# A nanobody interface on a tetratricopeptide repeat protein

The target is a tetratricopeptide repeat protein from Pasteurellaceae, possibly a single domain of it: MKLNKTLLSTLLLSFAIASNVYAETAEEKFSRAVQYDKQQNYQAAFPIFKEFAEQGDASSQFNLGLMFSNGDGVSQDYHQAAKWYQKAAEQGYAKAQAMLGGMYGLGQGVRQNGAAAKMWIGKACDNGYRDVCDLYRELNGGK

The starting binder is a nanobody (VHH) of 113 residues: QVQLVESGGGLVQPGRSLRLSCAASGYNFRRDDFAWYRQAPGKQRELVASILSDGITYYADSVKGRFTISRDNGKNTVYLQMNSLKPEDTAVYYCNVANEDYWGQGTQVTVSS

Residues are numbered sequentially along each chain, not by an antibody scheme. The site is largely helical. In the starting complex, the binder's CDR1 reaches the target's Asp37, Tyr42 and Asp72; CDR2 lies against Asn70, Met99, Gly102 and Leu135; and CDR3 meets the loop around Tyr129. All structures and effects on binding described here are computed, not measured. Each variant is built on, and compared with, the incumbent, meaning the best design up to that point.

## Position 58 and the CDR1 loop

Y58L, in CDR2, is expected to enhance affinity. The binder's Tyr58 hydrogen-bonds to the backbone of target Ala98 and Gly102 and packs against Gly102 and Leu135; leucine keeps only the Leu135 contact. The contacts alone do not explain the gain, although a partly buried hydroxyl may cost more in desolvation than its bonds repay. This variant becomes the incumbent.

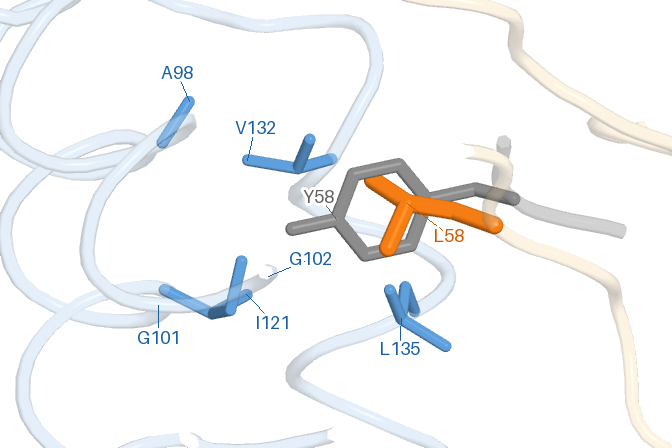
Y58L near target Ala98, Gly102 and Leu135, with the old side chain in gray, the new one in orange and the target's residues in blue. In every panel, a dashed line is a polar contact in that particular model; a bond that most other predictions lack is treated as absent in the text.

With R31N + L58W + V97A, predicted binding is much weaker, and the model cannot place the binder reliably. In the incumbent, Arg31 forms salt bridges with target Asp37 and Asp72 and lies against Leu66, Leu58 meets Leu135, and Val97 grazes Asp131. A short, neutral asparagine cannot supply those salt bridges, which is a plausible cause, but the three changes cannot be separated.

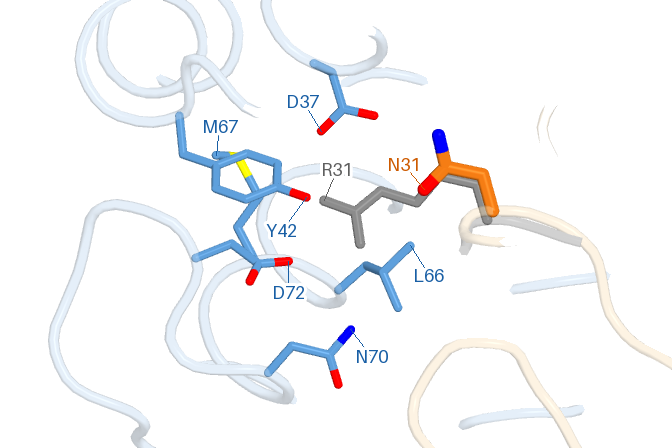
R31N, laid onto the earlier design's pose, with target Asp37, Leu66 and Asp72.

N28Y + D33I + Y59F is expected to reduce affinity sharply and also leaves the pose uncertain. The binder's Asn28 and Tyr59 only brush the target, whereas its Asp33 packs against and hydrogen-bonds to target Tyr129. An isoleucine side chain cannot make that bond, so D33I is a reasonable, unproven suspect.

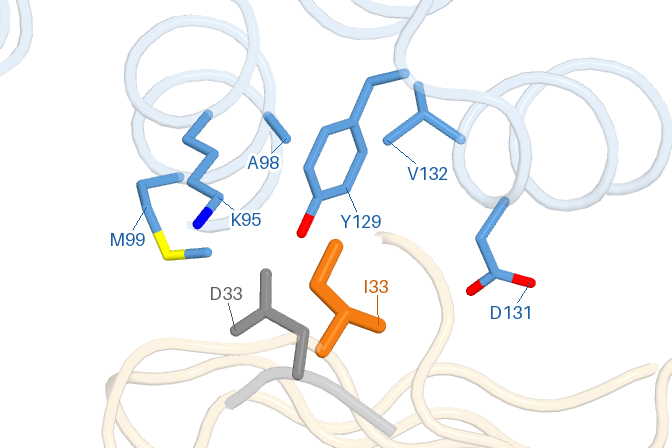
D33I with target Lys95, Met99 and Tyr129.

Predicted binding is far weaker for N28S + R30Q + I56D, which yields no dependable complex. Besides the marginal Asn28, it replaces Arg30, which contacts target Gln40 and hydrogen-bonds to Tyr42, and Ile56, which rests on target Met99, Gly102, Met103 and Leu106. Placing a carboxylate on that nonpolar patch is probably costly, and the loss of the arginine may contribute.

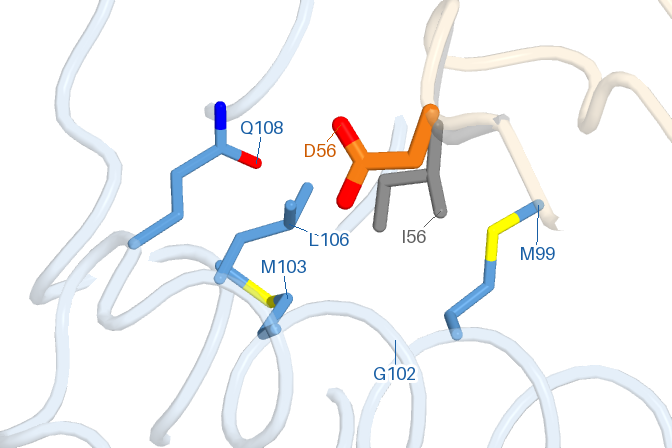
I56D, laid onto the earlier design's pose, with target Met99, Gly102, Met103 and Leu106.

## The CDR2 turn and the loops beside it

S53N + N99F is expected to lower affinity greatly, and its binding mode is unresolved. In the incumbent, Ser53 sits against target Leu66 and bonds to Asn70 through its backbone, while Asn99 of CDR3 hydrogen-bonds to the backbone of target Arg130. Asparagine may crowd the first position, and phenylalanine has no polar group for the second.

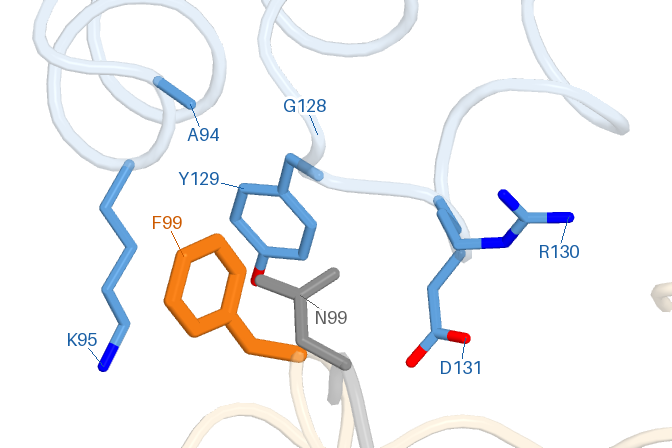
N99F with target Tyr129, Arg130 and Asp131.

For L52V + D54L, predicted binding is again much weaker, with no trustworthy pose. The binder's Leu52 and Asp54 both pack against target Met99, and Asp54 also hydrogen-bonds to Tyr85. Valine may fall short of the methionine, or leucine may suit a partly polar location poorly.

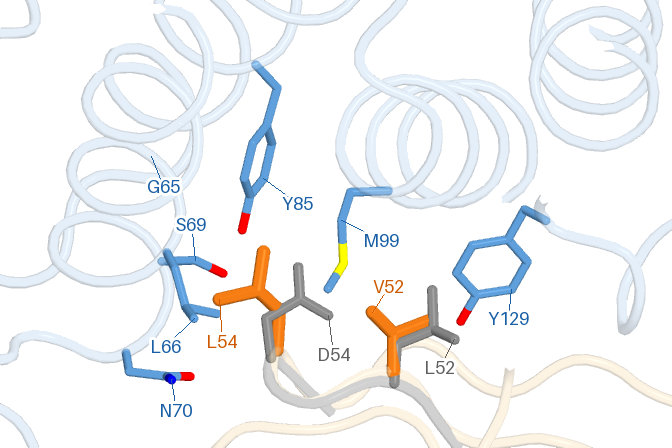
D54L + L52V, laid onto the earlier design's pose, with target Asn70, Tyr85 and Met99.

Y27R + Y59F leaves predicted binding essentially unchanged, and the incumbent stays. Binder position 27 has no persistent target contact as either residue, and position 59 only skims target Leu135 and Glu138 with or without its hydroxyl. Elsewhere, the binder's Asn99 gains a backbone bond to Asp131 and its Ile56 loses touch with Met99. The result suggests that Y59F was not the main problem in its earlier combination.

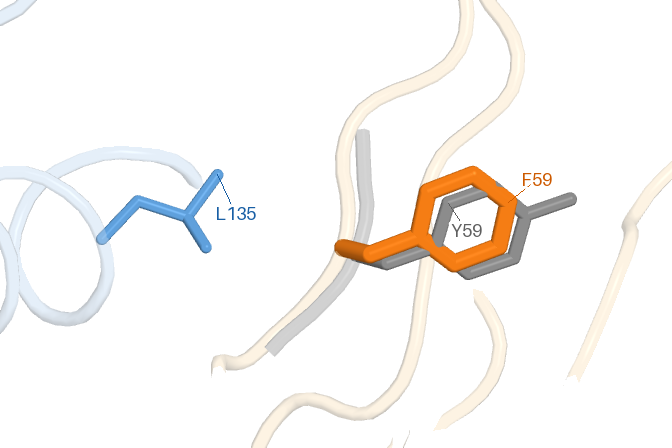
Y59F with target Leu135.

R31N + L58Y + N99F is expected to reduce affinity severely, and no reliable pose emerges. It removes the binder's means of pairing with target Asp37 and Asp72 and the side chain that bonds to the Arg130 backbone. It also restores, beside target Leu135, the tyrosine already disfavored relative to leucine. Any or all could be responsible.

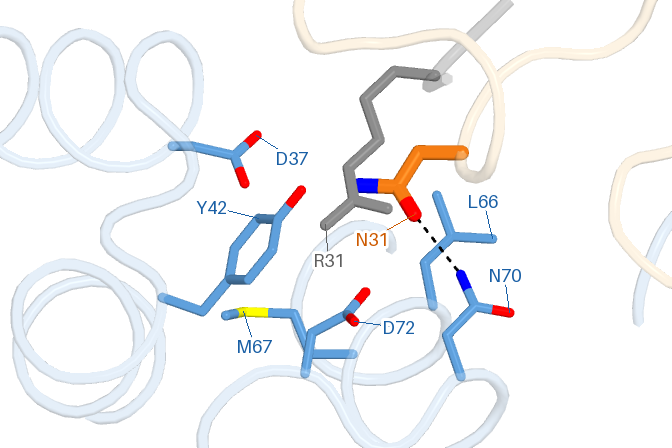
R31N with target Asp37, Tyr42, Leu66 and Asp72.

Predicted binding is stronger with S53A + D54N. The binder's Ala53 still touches target Leu66 and its Asn54 still touches Met99, but the hydrogen bonds to Asn70 and Tyr85 disappear, as does the contact of binder Ile56 with Met99. Since contacts are only lost, they do not account for the improvement; perhaps removing a hydroxyl and a charge makes the turn cheaper to bury. Both changes pass into the new incumbent.

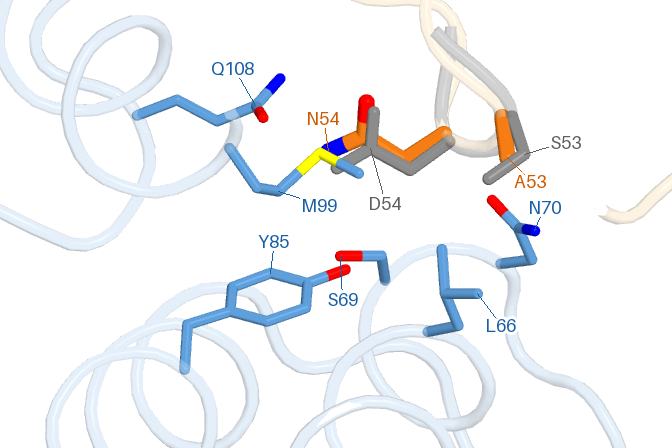
D54N + S53A with target Leu66, Asn70, Tyr85 and Met99.

L52F alone is expected to make little difference to affinity. The ring keeps leucine's contact with target Met99 and adds target Ala98, while the binder's Asn99 loses its bond to the Arg130 backbone. These effects may offset each other, and the incumbent is retained.

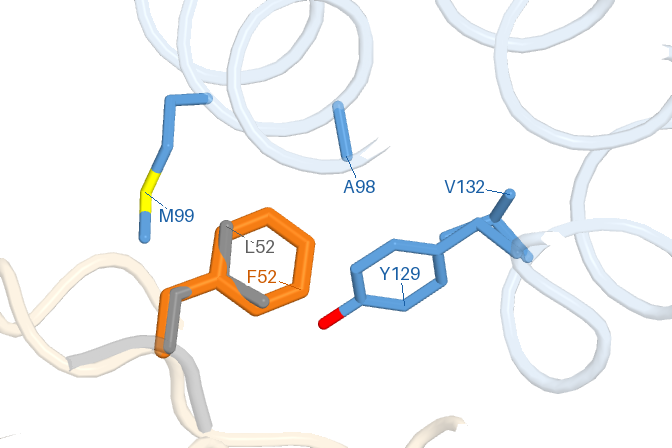
L52F with target Ala98, Met99 and Val132.

## The surface from Met99 to Leu135

L52F + L58F + A98M is expected to enhance affinity. The binder's Phe52 now extends from target Met99 to Val132 and Leu135, Phe58 keeps the Leu135 contact, and Met98 in CDR3 lies against Tyr129 and Asp131 as the alanine did. In the framework, Tyr37 trades target Asp131 for a hydrogen bond to Asp134, and Leu47 reaches Leu135. Because L52F was neutral alone, the gain seems to need one or both of its companions, possibly to build a more continuous nonpolar face. All three changes are carried forward.

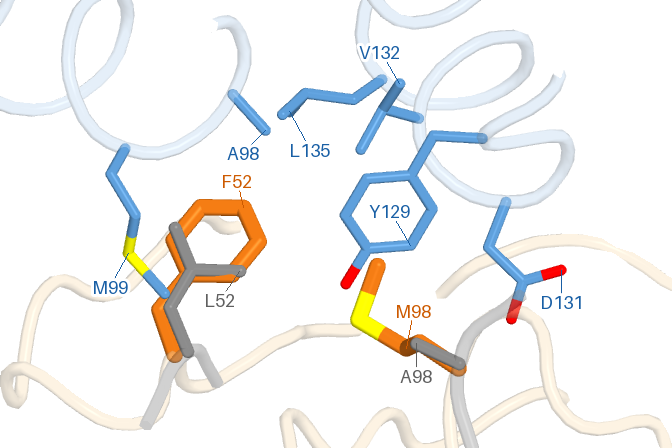
L52F + A98M with target Met99, Tyr129, Asp131, Val132 and Leu135.

Predicted binding is weaker with N99R. The binder's Asn99 packs against target Tyr129, bonds to the Arg130 backbone, and uses its own backbone to bond to Asp131. Arginine makes only glancing contact with Tyr129 and Asp131. The binder's Asp33 gains packing on Tyr129, but its Phe52 leaves Leu135. Together with the N99F variants, this suggests that a compact polar residue fits this loop better than a large one.

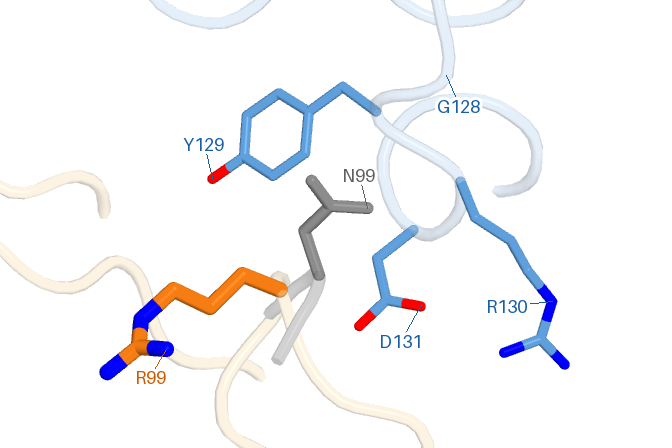
N99R with target Tyr129, Arg130 and Asp131.

A53G + I56F + F58W is expected to reduce affinity greatly, although most contacts survive. Gly53 keeps the backbone bond to target Asn70 that Ala53 makes in the incumbent. Phe56 adds target Gln108 to Gly102, Met103 and Leu106, and Trp58 still meets Leu135, while the binder's Phe52 loses it. So small a rearrangement does not explain so large a loss; crowding by the larger rings and a more flexible turn are both possibilities.

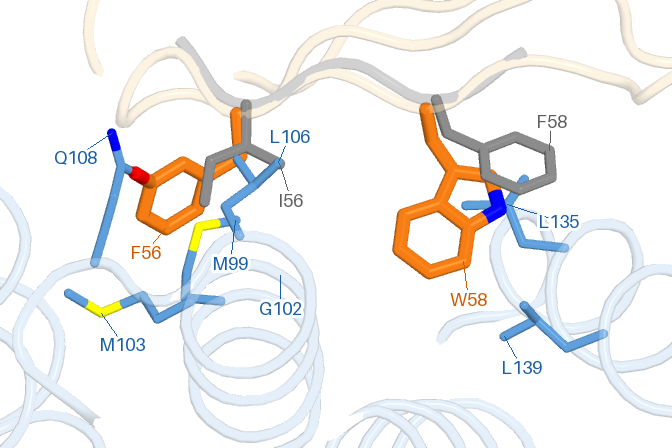
I56F + F58W with target Gly102, Met103, Leu106, Gln108 and Leu135.

With R31F + F52Y + E100D, predicted binding is far weaker. The binder's Phe31 packs against target Asp37, Asn63 and Leu66 and makes a backbone bond to Lys95, but the salt bridges to Asp37 and Asp72 are gone. Its neighbor Arg30 picks up Asp37 and packs on Tyr42, leaving Gln40. Tyr52 touches target Ala98 and Met99 but no longer Val132 or Leu135, and framework Leu47 also loses Leu135. Binder position 100 makes no lasting contact either way. Both charge pairing and nonpolar packing deteriorate, and either could matter.

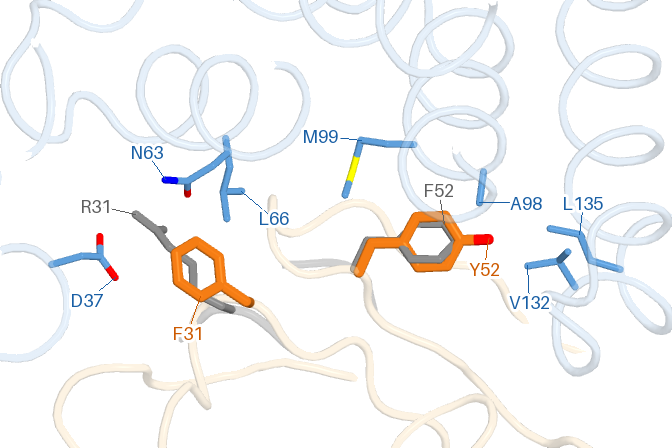
R31F + F52Y with target Asp37, Leu66, Met99, Val132 and Leu135.

A53W by itself is expected to cut affinity drastically, and the binder can no longer be positioned with confidence. In the incumbent, Ala53 is close enough to bond to target Asn70 through its backbone. There is probably no room for an indole at so close an approach.

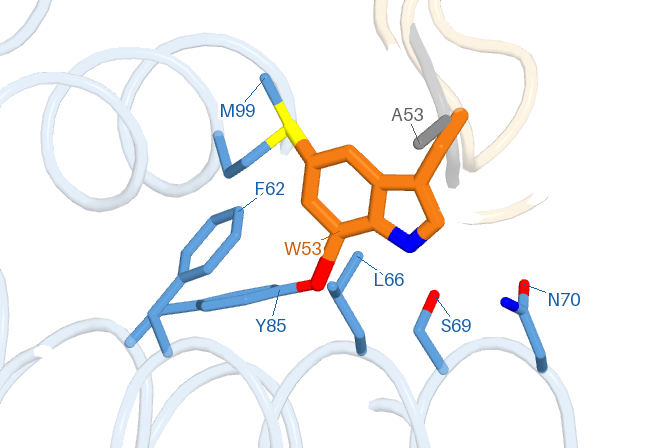
A53W with target Leu66, Ser69, Asn70 and Tyr85.

F52Y + V97D + E100D gives weaker predicted binding. The binder's Tyr52 keeps target Met99 and Val132 but exchanges Leu135 for Tyr129. Position 97 still only grazes target Asp131, now with a like charge, and position 100 remains uninvolved. The binder's Met98 and Asn99 both lose Tyr129, and Asn99 loses its bond to the Arg130 backbone. Both Tyr52 variants give up Leu135, hinting that the hydroxyl displaces the ring, though F52Y is never tested alone.

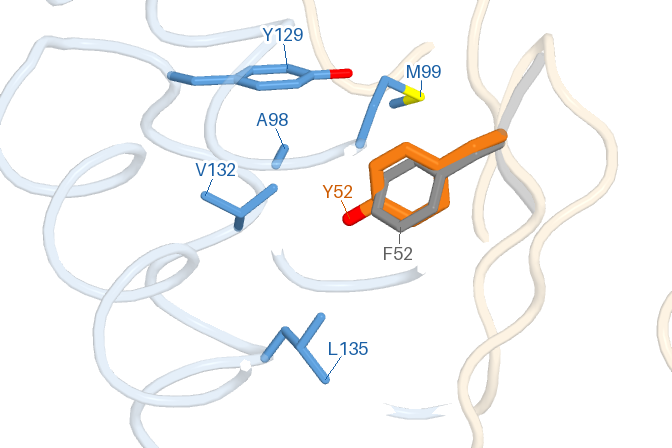
F52Y with target Met99, Tyr129, Val132 and Leu135.

## The Leu106 patch and the Tyr42 region

I56A + T57Y is expected to enhance affinity. The binder's Ile56 covers target Gly102, Met103 and Leu106, whereas Ala56 touches only Gly102. Tyr57, replacing a threonine with no stable contact, takes over Leu106. The binder's Phe52 and Phe58 both gain target Ile121, and Phe58 also reaches Leu139. Less bulk at position 56 may let the rings settle deeper, although neither change is isolated. The pair joins the incumbent.

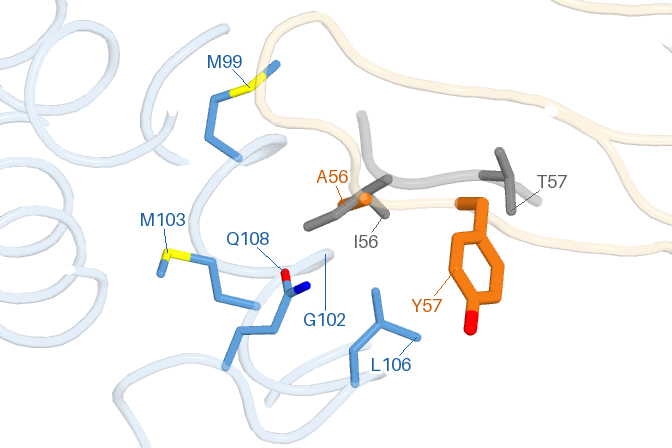
I56A + T57Y with target Gly102, Met103 and Leu106.

Predicted binding is much weaker with N28D + R30A + D33Q. The binder's Asn28 rests against target Lys38, while Asp28 brings a negative charge near Asp37. Ala30 merely brushes target Tyr42, forfeiting the arginine's hydrogen bond there, its packing on Gln40 and its salt bridge to Asp72. Gln33 keeps the bond to Tyr129 and adds target Met99. Elsewhere, binder Arg31 loses a backbone bond to Lys95 and binder Met98 loses Tyr129. A more negative CDR1 facing acidic residues is a likely explanation.

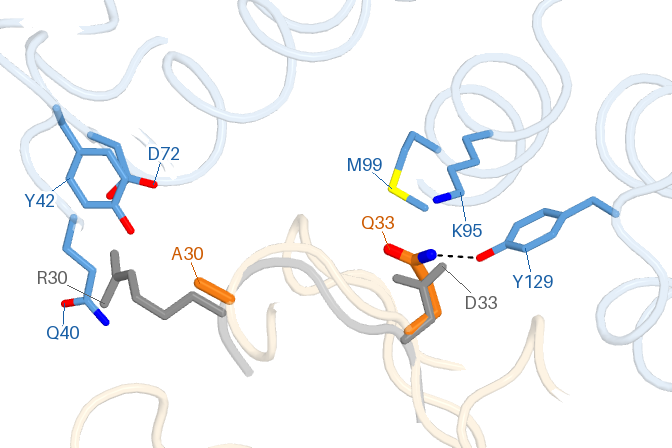
D33Q + R30A with target Gln40, Tyr42, Asp72, Met99 and Tyr129.

## What the target asks of a binder

The best design overall is the incumbent produced by I56A + T57Y: QVQLVESGGGLVQPGRSLRLSCAASGYNFRRDDFAWYRQAPGKQRELVASIFANGAYFYADSVKGRFTISRDNGKNTVYLQMNSLKPEDTAVYYCNVMNEDYWGQGTQVTVSS

Relative to the start it carries L52F + S53A + D54N + I56A + T57Y + Y58F + A98M. Its predicted binding is far stronger, and its interface is modelled with confidence.

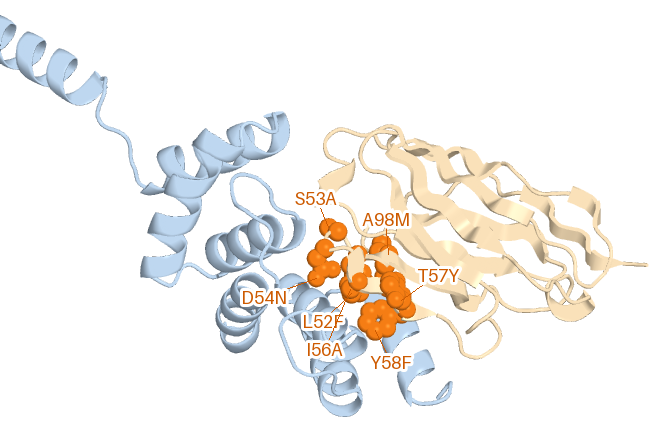
The whole final complex, with the target in pale blue, the binder in pale orange and the side chains that differ from the start as orange spheres.

The predictions favor a nonpolar CDR2 face held between polar contacts. Phenylalanines at binder positions 52 and 58 together cover target Met99, Ile121, Val132, Leu135 and Leu139, supported by framework Leu47 and by Met98 in CDR3. Around them, the favored arrangement has alanines at 53 and 56, where the binder approaches target Asn70 and Gly102, a neutral asparagine at 54, and a tyrosine at 57 for Leu106. Most of these residues arrive in combination, so the evidence supports the arrangement more firmly than any one member.

On the polar side, the predictions favor keeping the binder's Arg30 and Arg31 opposite target Asp37, Tyr42 and Asp72, a hydrogen-bonding residue such as Asp33 opposite Tyr129, and the compact Asn99 against the Tyr129 to Asp131 stretch.

The clearest things to avoid, each shown by a single change, are tryptophan at binder position 53, arginine at 99, and tyrosine in place of leucine at 58. Combined changes also argue, less directly, against removing either CDR1 arginine, adding acidic residues near target Asp37 or Asp131, placing charge or a large ring at 56, and using tyrosine at 52 or tryptophan at 58.